Q: The target is a bacterial Roadblock/LAMTOR2 domain-containing protein.

Target sequence: MNIQKLNGCLEGLRKDLGDGLLASSIVSTDDGQVLVATDRSNTAGATLLNEITASIREGLKTYPVELGQYYYIDVAGNMGILAIPFGDYQWAIVVNKKQVKLGLLLNVVLPNIINAFEDAVVS

Starting nanobody, numbered sequentially along the chain: QVQLQESGGGLVQAGGSLRLSCAASGQTSSTYSMGWFRQAPGKEREFVALILAYSGKTYYADSVQGRFTISRDNAETTVYLQMNSLKPEDTAVYYCAADRSPKRYDTDEYGYWGQGTQVTVSS

The predicted pose of the binder on its target:
């Protein structure tokens, strides 16, 4: 993985979401190490999301499907959490639902940021 | 858990074309990025091409850029390498490889490999 490109992923996400982006980090799924973050002092939720992703994968083992490119958690209140697992890494994204509509996030923002994320990981 | 089977190798005249196939099978083959490597006699295995799992973005070695095309049939999880304008220096055993988060040039970062298929380009 390329750290400069990972930082570019966060910069591009801020450009796409503006003030609607509340927090974001990219972490290792092996040990929860934070590689890049918008606020390195507030990344404990990324470790929790690694555990949630693992639980989803475990739960899906008895059904002949696999977790795809992302999942979204509608958090009570005004937050939404988008998780993008890719190999040994996961991109955690927290948005303000009042400013970032789900259709814009999934159909416009997500394809672009997935492209950047995959490129940064494989570089 | 992912099994890879190459086909399509053979003898071809310089300037000719050949298409390699790699059939991926197993529970989660659609979530893997897939690529091609090659090894000529007495040389190290070298990167040829990669197609990413989610975006479908492609990468090529400089030596094959513009001549080779990697593509993917998502319905059958088969990856192809179309090789045009073949040169004698393209003679090698071609290997299919797969991983969830590969480093495109680093053979140690690919978890799954096919058995290889011989390509011979005569002058």
């Amino acid at each position: 993985m390329n750290i400069q490109k990972l930082n570019g992923c966060l910069e591009g996400l801020r450009k796409d979401l503006g003030d609607g982006l509340l927090a974001s980090s990219i972490v290792s799924t092996d040990d929860g190490q934070v590689l890049v973050a918008t606020d390195r002092s507030n990344t404990a939720g990324a470790t929790l999301l690694n555990e949630i992703t693992a639980s989803i994968r475990e739960g899906l083992k008895t059904y002949p499907v696999e977790l795809g490119q992302y999942y979204y958690i509608d958090v009570a209140g005004n937050m939404g959490i988008l998780a993008i697992p890719f190999g040994d890494y996961q991109w955690a994204i927290v948005v303000n639902k009042k400013q970032v509509k789900l259709g814009l996030l999934l159909n416009v923002v997500l394809p672009n940021i997935i492209n950047a994320f995959e490129d940064a990981v494989v570089s | 858990q992912v099994q890879l089977q190459e086909s399509g190798g053979g003898l071809v005249q310089a300037g000719g074309s050949l298409r390699l196939s790699c059939a991926a099978s197993g529970q989660t083959s659609s979530t893997y990025s897939m690529g091609w490597f090659r090894q000529a006699p007495g040389k190290e295995r070298e990167f040829v091409a990669l197609i990413l799992a989610y975006s479908g973005k492609t990468y090529y070695a400089d030596s094959v850029q513009g001549r080779f095309t990697i593509s993917r049939d998502n319905a059958e999880t088969t990856v192809y390498l179309q090789m045009n304008s073949l040169k004698p220096e393209d003679t090698a055993v071609y290997y299919c490889a797969a991983d969830r988060s590969p480093k495109r040039y680093d053979t140690d970062e690919y978890g799954y490999w096919g058995q290889g298929t011989q390509v011979t380009v005569s002058s």

A: Every structure and outcome here comes from prediction, with no binding measured.

Q: Is K57N, in the binder's CDR2, a gain-of-affinity substitution?

A: Yes, predicted affinity improves. Lysine forms a salt bridge with target D119, whereas asparagine hydrogen-bonds to target N115, and binder S55 stops packing against that residue. A short, neutral amide may suit this helix better than a long, flexible cation. This candidate becomes the running best.

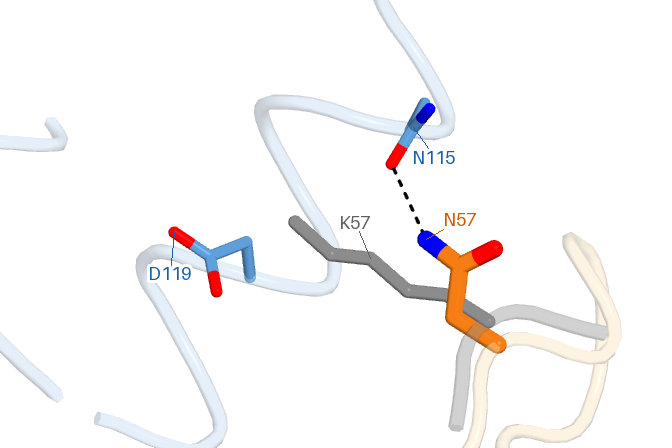
K57N near target N115 and D119, with the old side chain gray, the new one orange and target residues blue. Only one of the repeated predictions is pictured each time, with dashes for its possible hydrogen bonds; only those that persist from model to model count as bonds in the text.

Q: Does R104S, in CDR3, weaken or strengthen the binder's grip?

A: It greatly weakens the predicted grip, leaving no reliable pose. Although arginine lies near the positive target K5, it hydrogen-bonds to target S123 and pairs its backbone with that of target V122. Serine may be too short to secure this end of the target. The arginine stays.

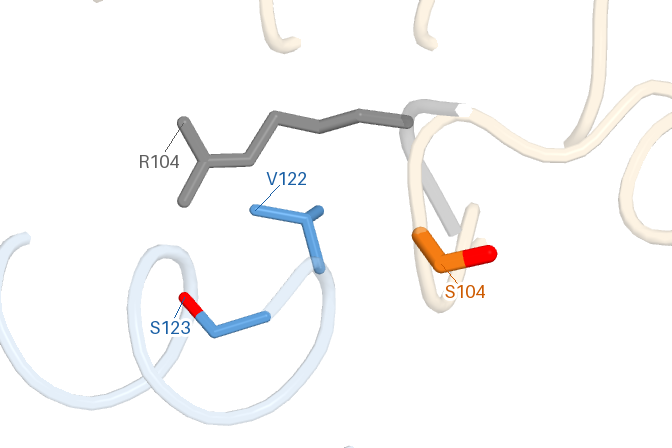
R104S overlaid on the earlier pose, with target V122 and S123.

Q: If the running best acquires R100K in CDR3, which way does binding move?

A: Predicted binding stays about flat. Arginine packs against target G87 and sits near the like-charged target R57, while lysine only grazes G87. Binder L52 picks up target F86, and binder Y54 trades target F86 and E118 for L67 and G68. These changes may cancel, and the candidate is set aside.

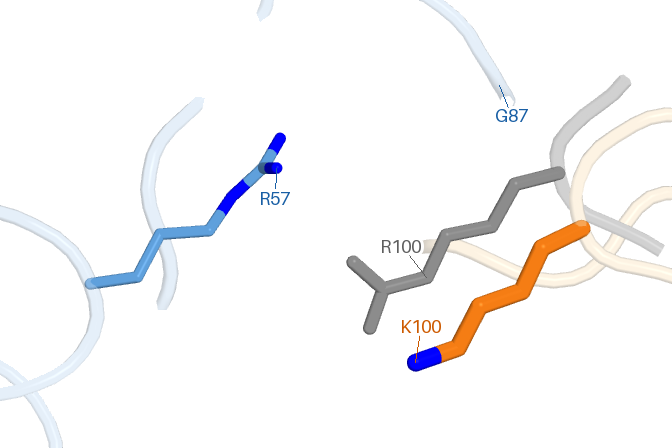
R100K with target R57 and G87.

Q: How do T31R in CDR1 and R100K and K103T in CDR3 together change engagement with the target?

A: They strengthen predicted engagement considerably, and the pose shifts. Binder T31 only brushes target E66 and L67, while the new arginine packs against target R57 despite their shared charge. K100 loosens its contact with target G87, and position 103 stays peripheral. Binder S30 gains a backbone hydrogen bond to target E66, binder L50 meets target V122, and L52 and Y54 rearrange much as with R100K alone.

Since R100K alone is neutral, the gain probably involves one or both of the others, but neither is isolated. All three enter the running best.

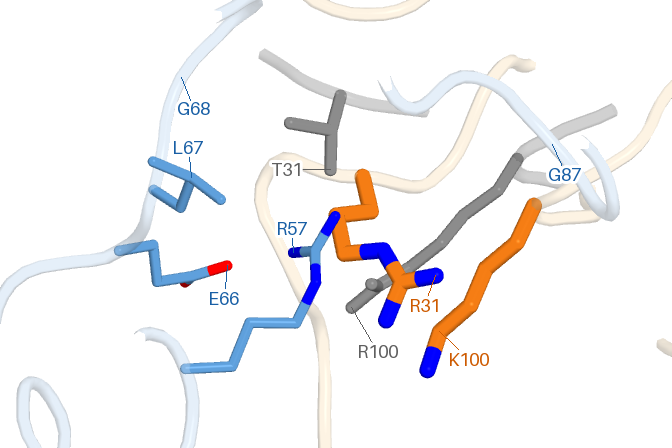
T31R and R100K with target R57, E66, L67, G68 and G87.

Q: Is R31Q in CDR1, with S101Y and P102W in CDR3, a gain-of-affinity combination?

A: No, predicted affinity falls sharply, with no dependable pose. Binder R31 packs on target R57, S101 nestles against target G87 and D88 while hydrogen-bonding to D88, and P102 skims target V121 and V122. Two large aromatics may crowd this surface, though no single substitution can be blamed. None is kept.

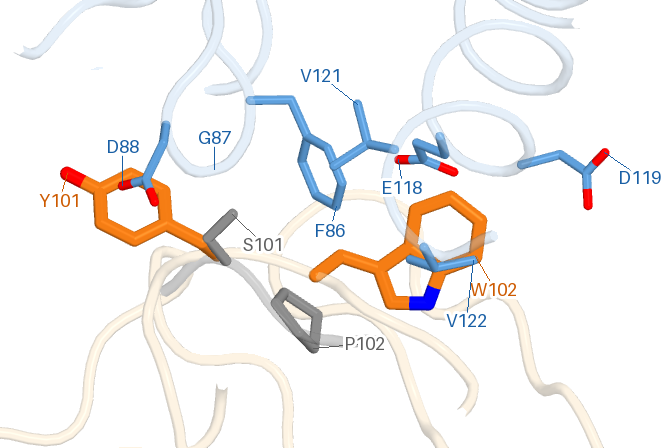
S101Y and P102W overlaid on the earlier pose, with target F86, G87, D88, E118, D119, V121 and V122.

Q: Does S101I alone loosen or tighten the grip?

A: It loosens the modelled grip severely, and the placement becomes uncertain. Serine hydrogen-bonds to both the backbone and side chain of target D88. Isoleucine has no hydroxyl and adds branched bulk against this loop, which plausibly explains the loss. Serine stays.

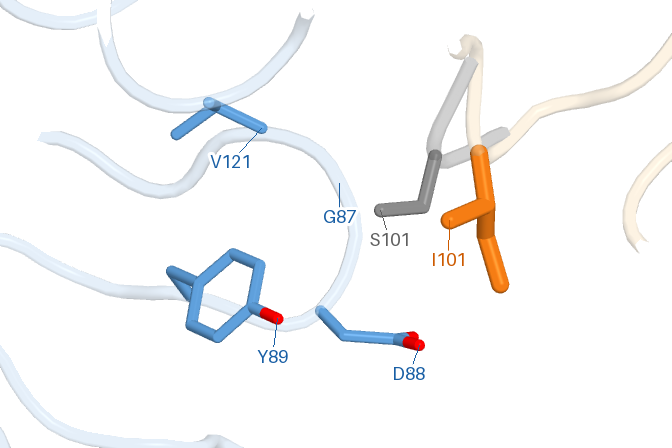
S101I with target G87, D88, Y89 and V121.

Q: Suppose the running best takes on Y54I in CDR2. Where does binding go?

A: Upward, by prediction. Tyrosine hydrogen-bonds to the backbone of target L67 and packs on G68 and Q69. Isoleucine keeps the packing without the bond, so a compact hydrophobic group may fit this loop better, though the contacts alone do not explain the gain. Y54I joins the running best.

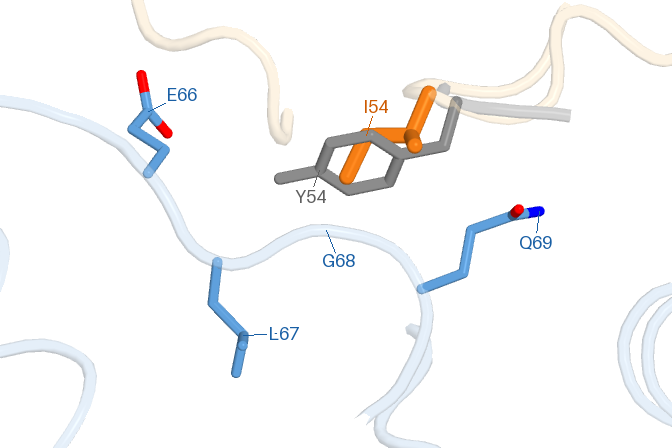
Y54I with target E66, L67, G68 and Q69.

Q: What does S55G, next door, do to engagement?

A: It weakens computed engagement greatly. The serine hydrogen bond to target E118 disappears, glycine makes only slight contact with target Q69, and binder R104 stops packing on target V122. Losing the hydroxyl probably matters, and glycine may also make CDR2 floppier. The candidate is dropped.

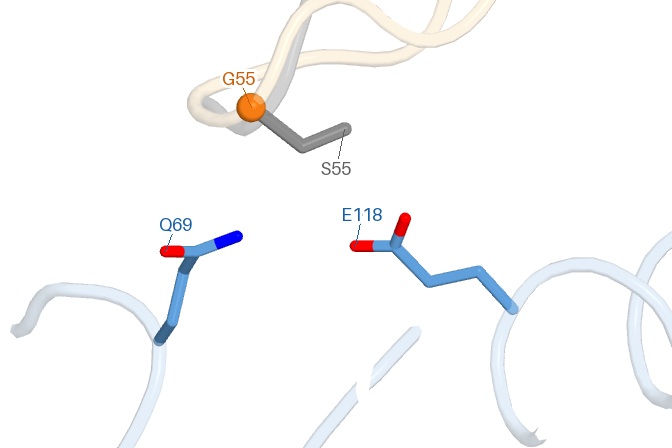
S55G with target Q69 and E118.

Q: Does S29P in CDR1, with L52I and S55R in CDR2, raise affinity?

A: No, predicted affinity drops steeply. Binder R55 replaces the serine's hydrogen bond with a salt bridge to target E118 and also reaches target Q69, I114 and N115. However, proline loses the bond from S29 to target E66, and I52 keeps target F86 and E118 but loses V122.

Binder S30 also loses its backbone bond to E66, and I54 leaves target G68 and Q69. New contacts from binder R31, N57 and Y59 apparently fail to compensate. The individual effects cannot be separated, and all three are discarded.

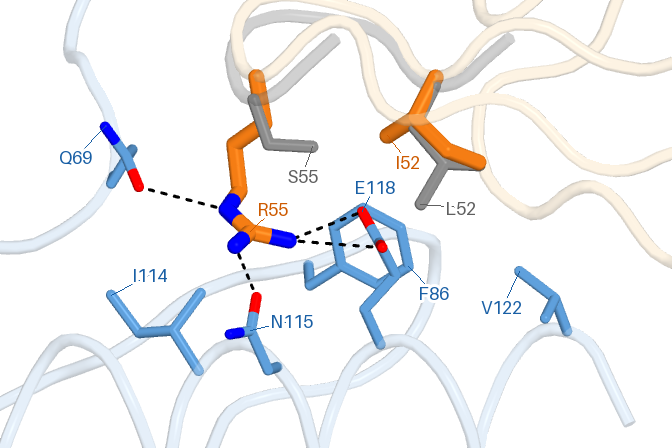
S55R and L52I with target Q69, F86, I114, N115, E118 and V122.

Q: Is the grip weaker or stronger with S29N alone?

A: Weaker, in the model. Serine hydrogen-bonds to target E66, which asparagine hardly contacts, perhaps because its longer amide has the wrong geometry. A new bond from binder Y59 to the backbone of target D119 does not seem to make up for it. S29 remains.

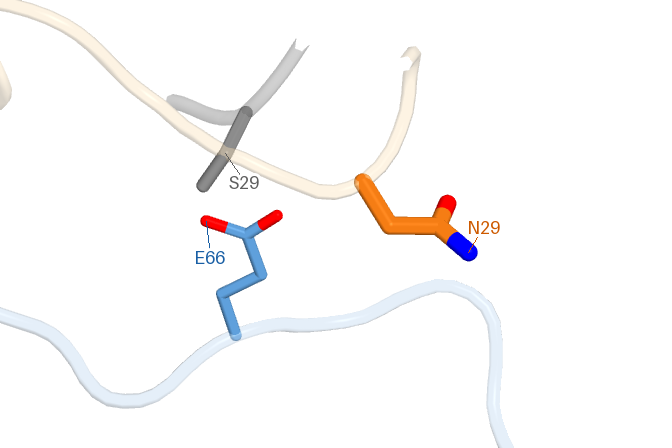
S29N with target E66.

Q: Which way does binding move if the running best gains S101E?

A: Far downward in the prediction, with no settled pose. Glutamate would put a negative charge beside target D88, where serine packs and bonds to the backbone. Since neutral isoleucine also fares badly, size or the missing hydroxyl may matter as much as charge. Serine is retained.

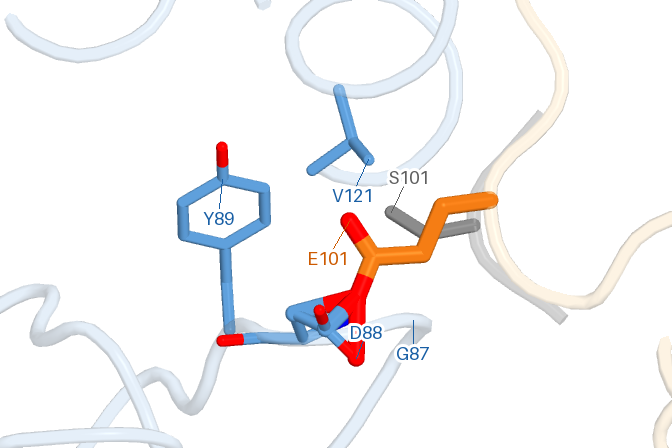
S101E with target G87, D88, Y89 and V121.

Q: How does L50Y, in CDR2, affect engagement?

A: Predicted engagement is much weaker, and the model cannot place the binder reliably. Leucine makes a hydrophobic contact with target V122, where tyrosine's larger, polar-tipped ring may not fit. Leucine stays.

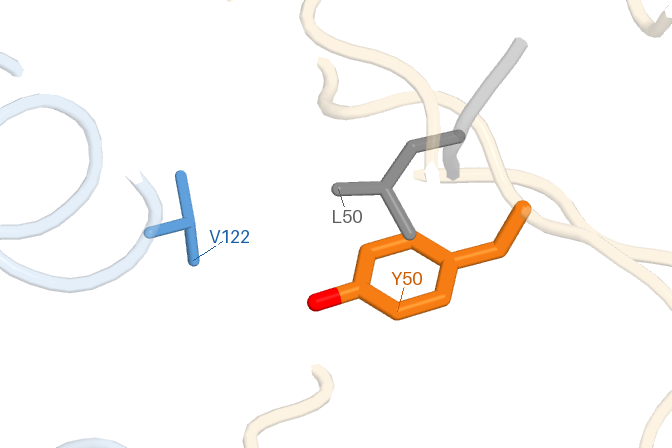
L50Y with target V122.

Q: Is S30T, in CDR1, a gain-of-affinity substitution?

A: No, predicted affinity is essentially unchanged. Threonine preserves both the backbone and side-chain hydrogen bonds to target E66 and adds some packing there. The shared hydroxyl seems to matter more than the extra methyl. The running best keeps serine.

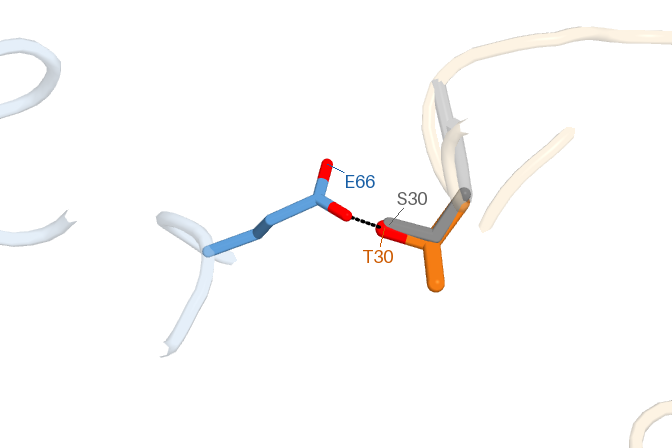
S30T with target E66.

Q: Does R104V weaken or strengthen the hold on the target?

A: It weakens the predicted hold drastically, and no clear pose emerges. In the running best, arginine forms a salt bridge with target D119, packs on V122 and hydrogen-bonds to V122 and S123. Valine, like serine, lacks its reach and charge, which probably outweigh any repulsion from target K5. R104 is kept.

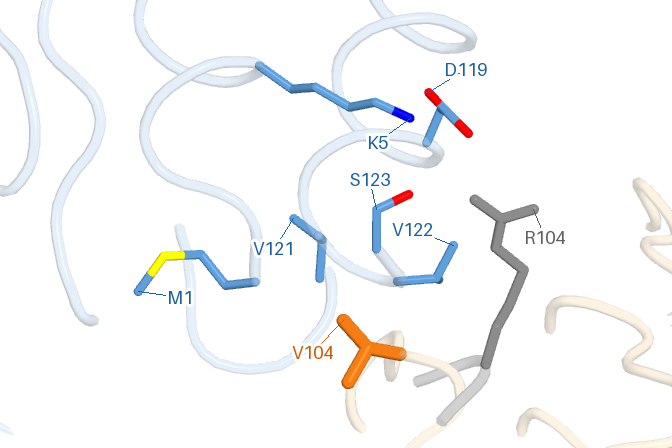
R104V overlaid on the earlier pose, with target M1, K5, D119, V121, V122 and S123.

Q: If the running best acquires S29Y, I54L and R104Y, one in each CDR, where does binding head?

A: Predicted binding heads sharply down, without a trustworthy pose. The candidate replaces the serine bonded to target E66, the isoleucine on target G68 and Q69, and the arginine paired with target D119. Earlier substitutions make positions 29 and 104 suspects, while leucine's own effect is unknown. Nothing carries forward.

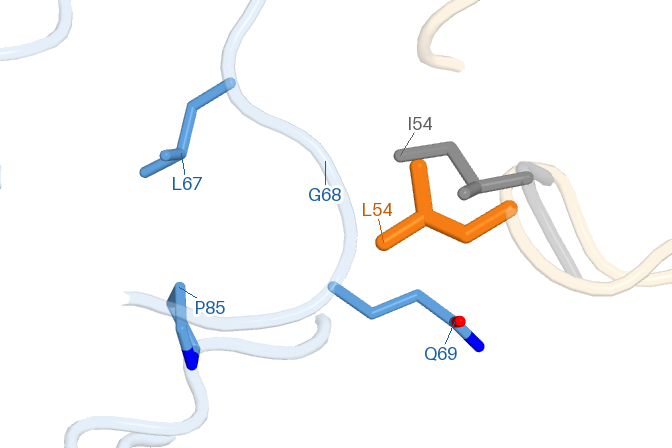
I54L overlaid on the earlier pose, with target L67, G68, Q69 and P85.

Q: How does I54N in CDR2, with T103K and Y105R in CDR3, alter engagement?

A: It reduces modelled engagement substantially. Asparagine keeps target Q69 but loses G68, and position 103 remains marginal with either side chain. Binder Y105 hydrogen-bonds to the backbone of target M1 and packs on target S123, whereas arginine finds no lasting contact. Losses at 54 and 105 are plausible causes, though neither is isolated. The running best stands.

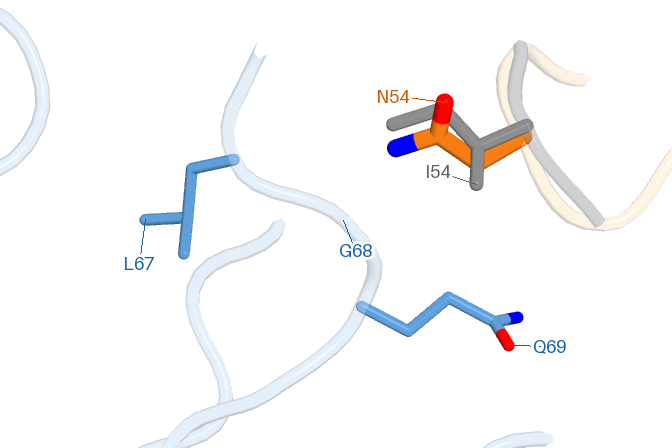
I54N with target L67, G68 and Q69.

Q: Which design is best overall?

A: The one carrying T31R, Y54I, K57N, R100K and K103T. It is predicted to bind far better than the start, with a confidently modelled interface.

Final sequence: QVQLQESGGGLVQAGGSLRLSCAASGQTSSRYSMGWFRQAPGKEREFVALILAISGNTYYADSVQGRFTISRDNAETTVYLQMNSLKPEDTAVYYCAADKSPTRYDTDEYGYWGQGTQVTVSS

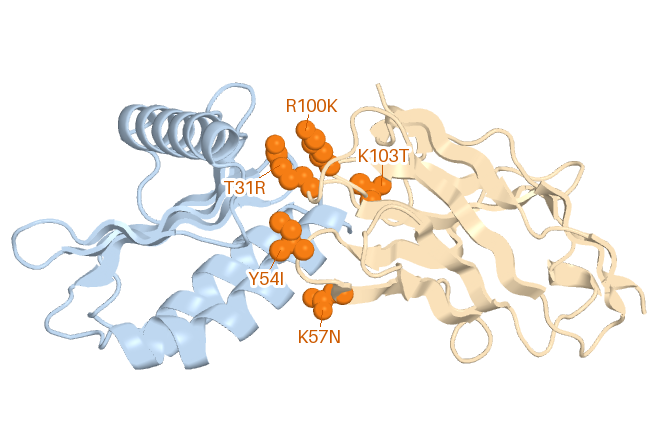
The whole final complex, with the target pale blue, the binder pale orange and side chains that differ from the start as orange spheres.

Q: What does this target want from a binder?

A: The predictions favor small hydroxyl side chains at binder positions 29 and 30 for target E66, at 55 for target E118, and at 101 for the target's G87–D88 loop. They favor isoleucine at 54 against target G68 and Q69, asparagine at 57 by target N115, and arginine at 104 reaching target D119, V122 and S123. Binder L50, L52 and Y59 pack around target V122. Binder R31 on target R57 and Y105 at the target's chain ends also belong to the best design, though neither is varied alone.

The predictions argue against bulk or negative charge at 101, tyrosine at 50, glycine at 55, asparagine at 29 and short, uncharged side chains at 104.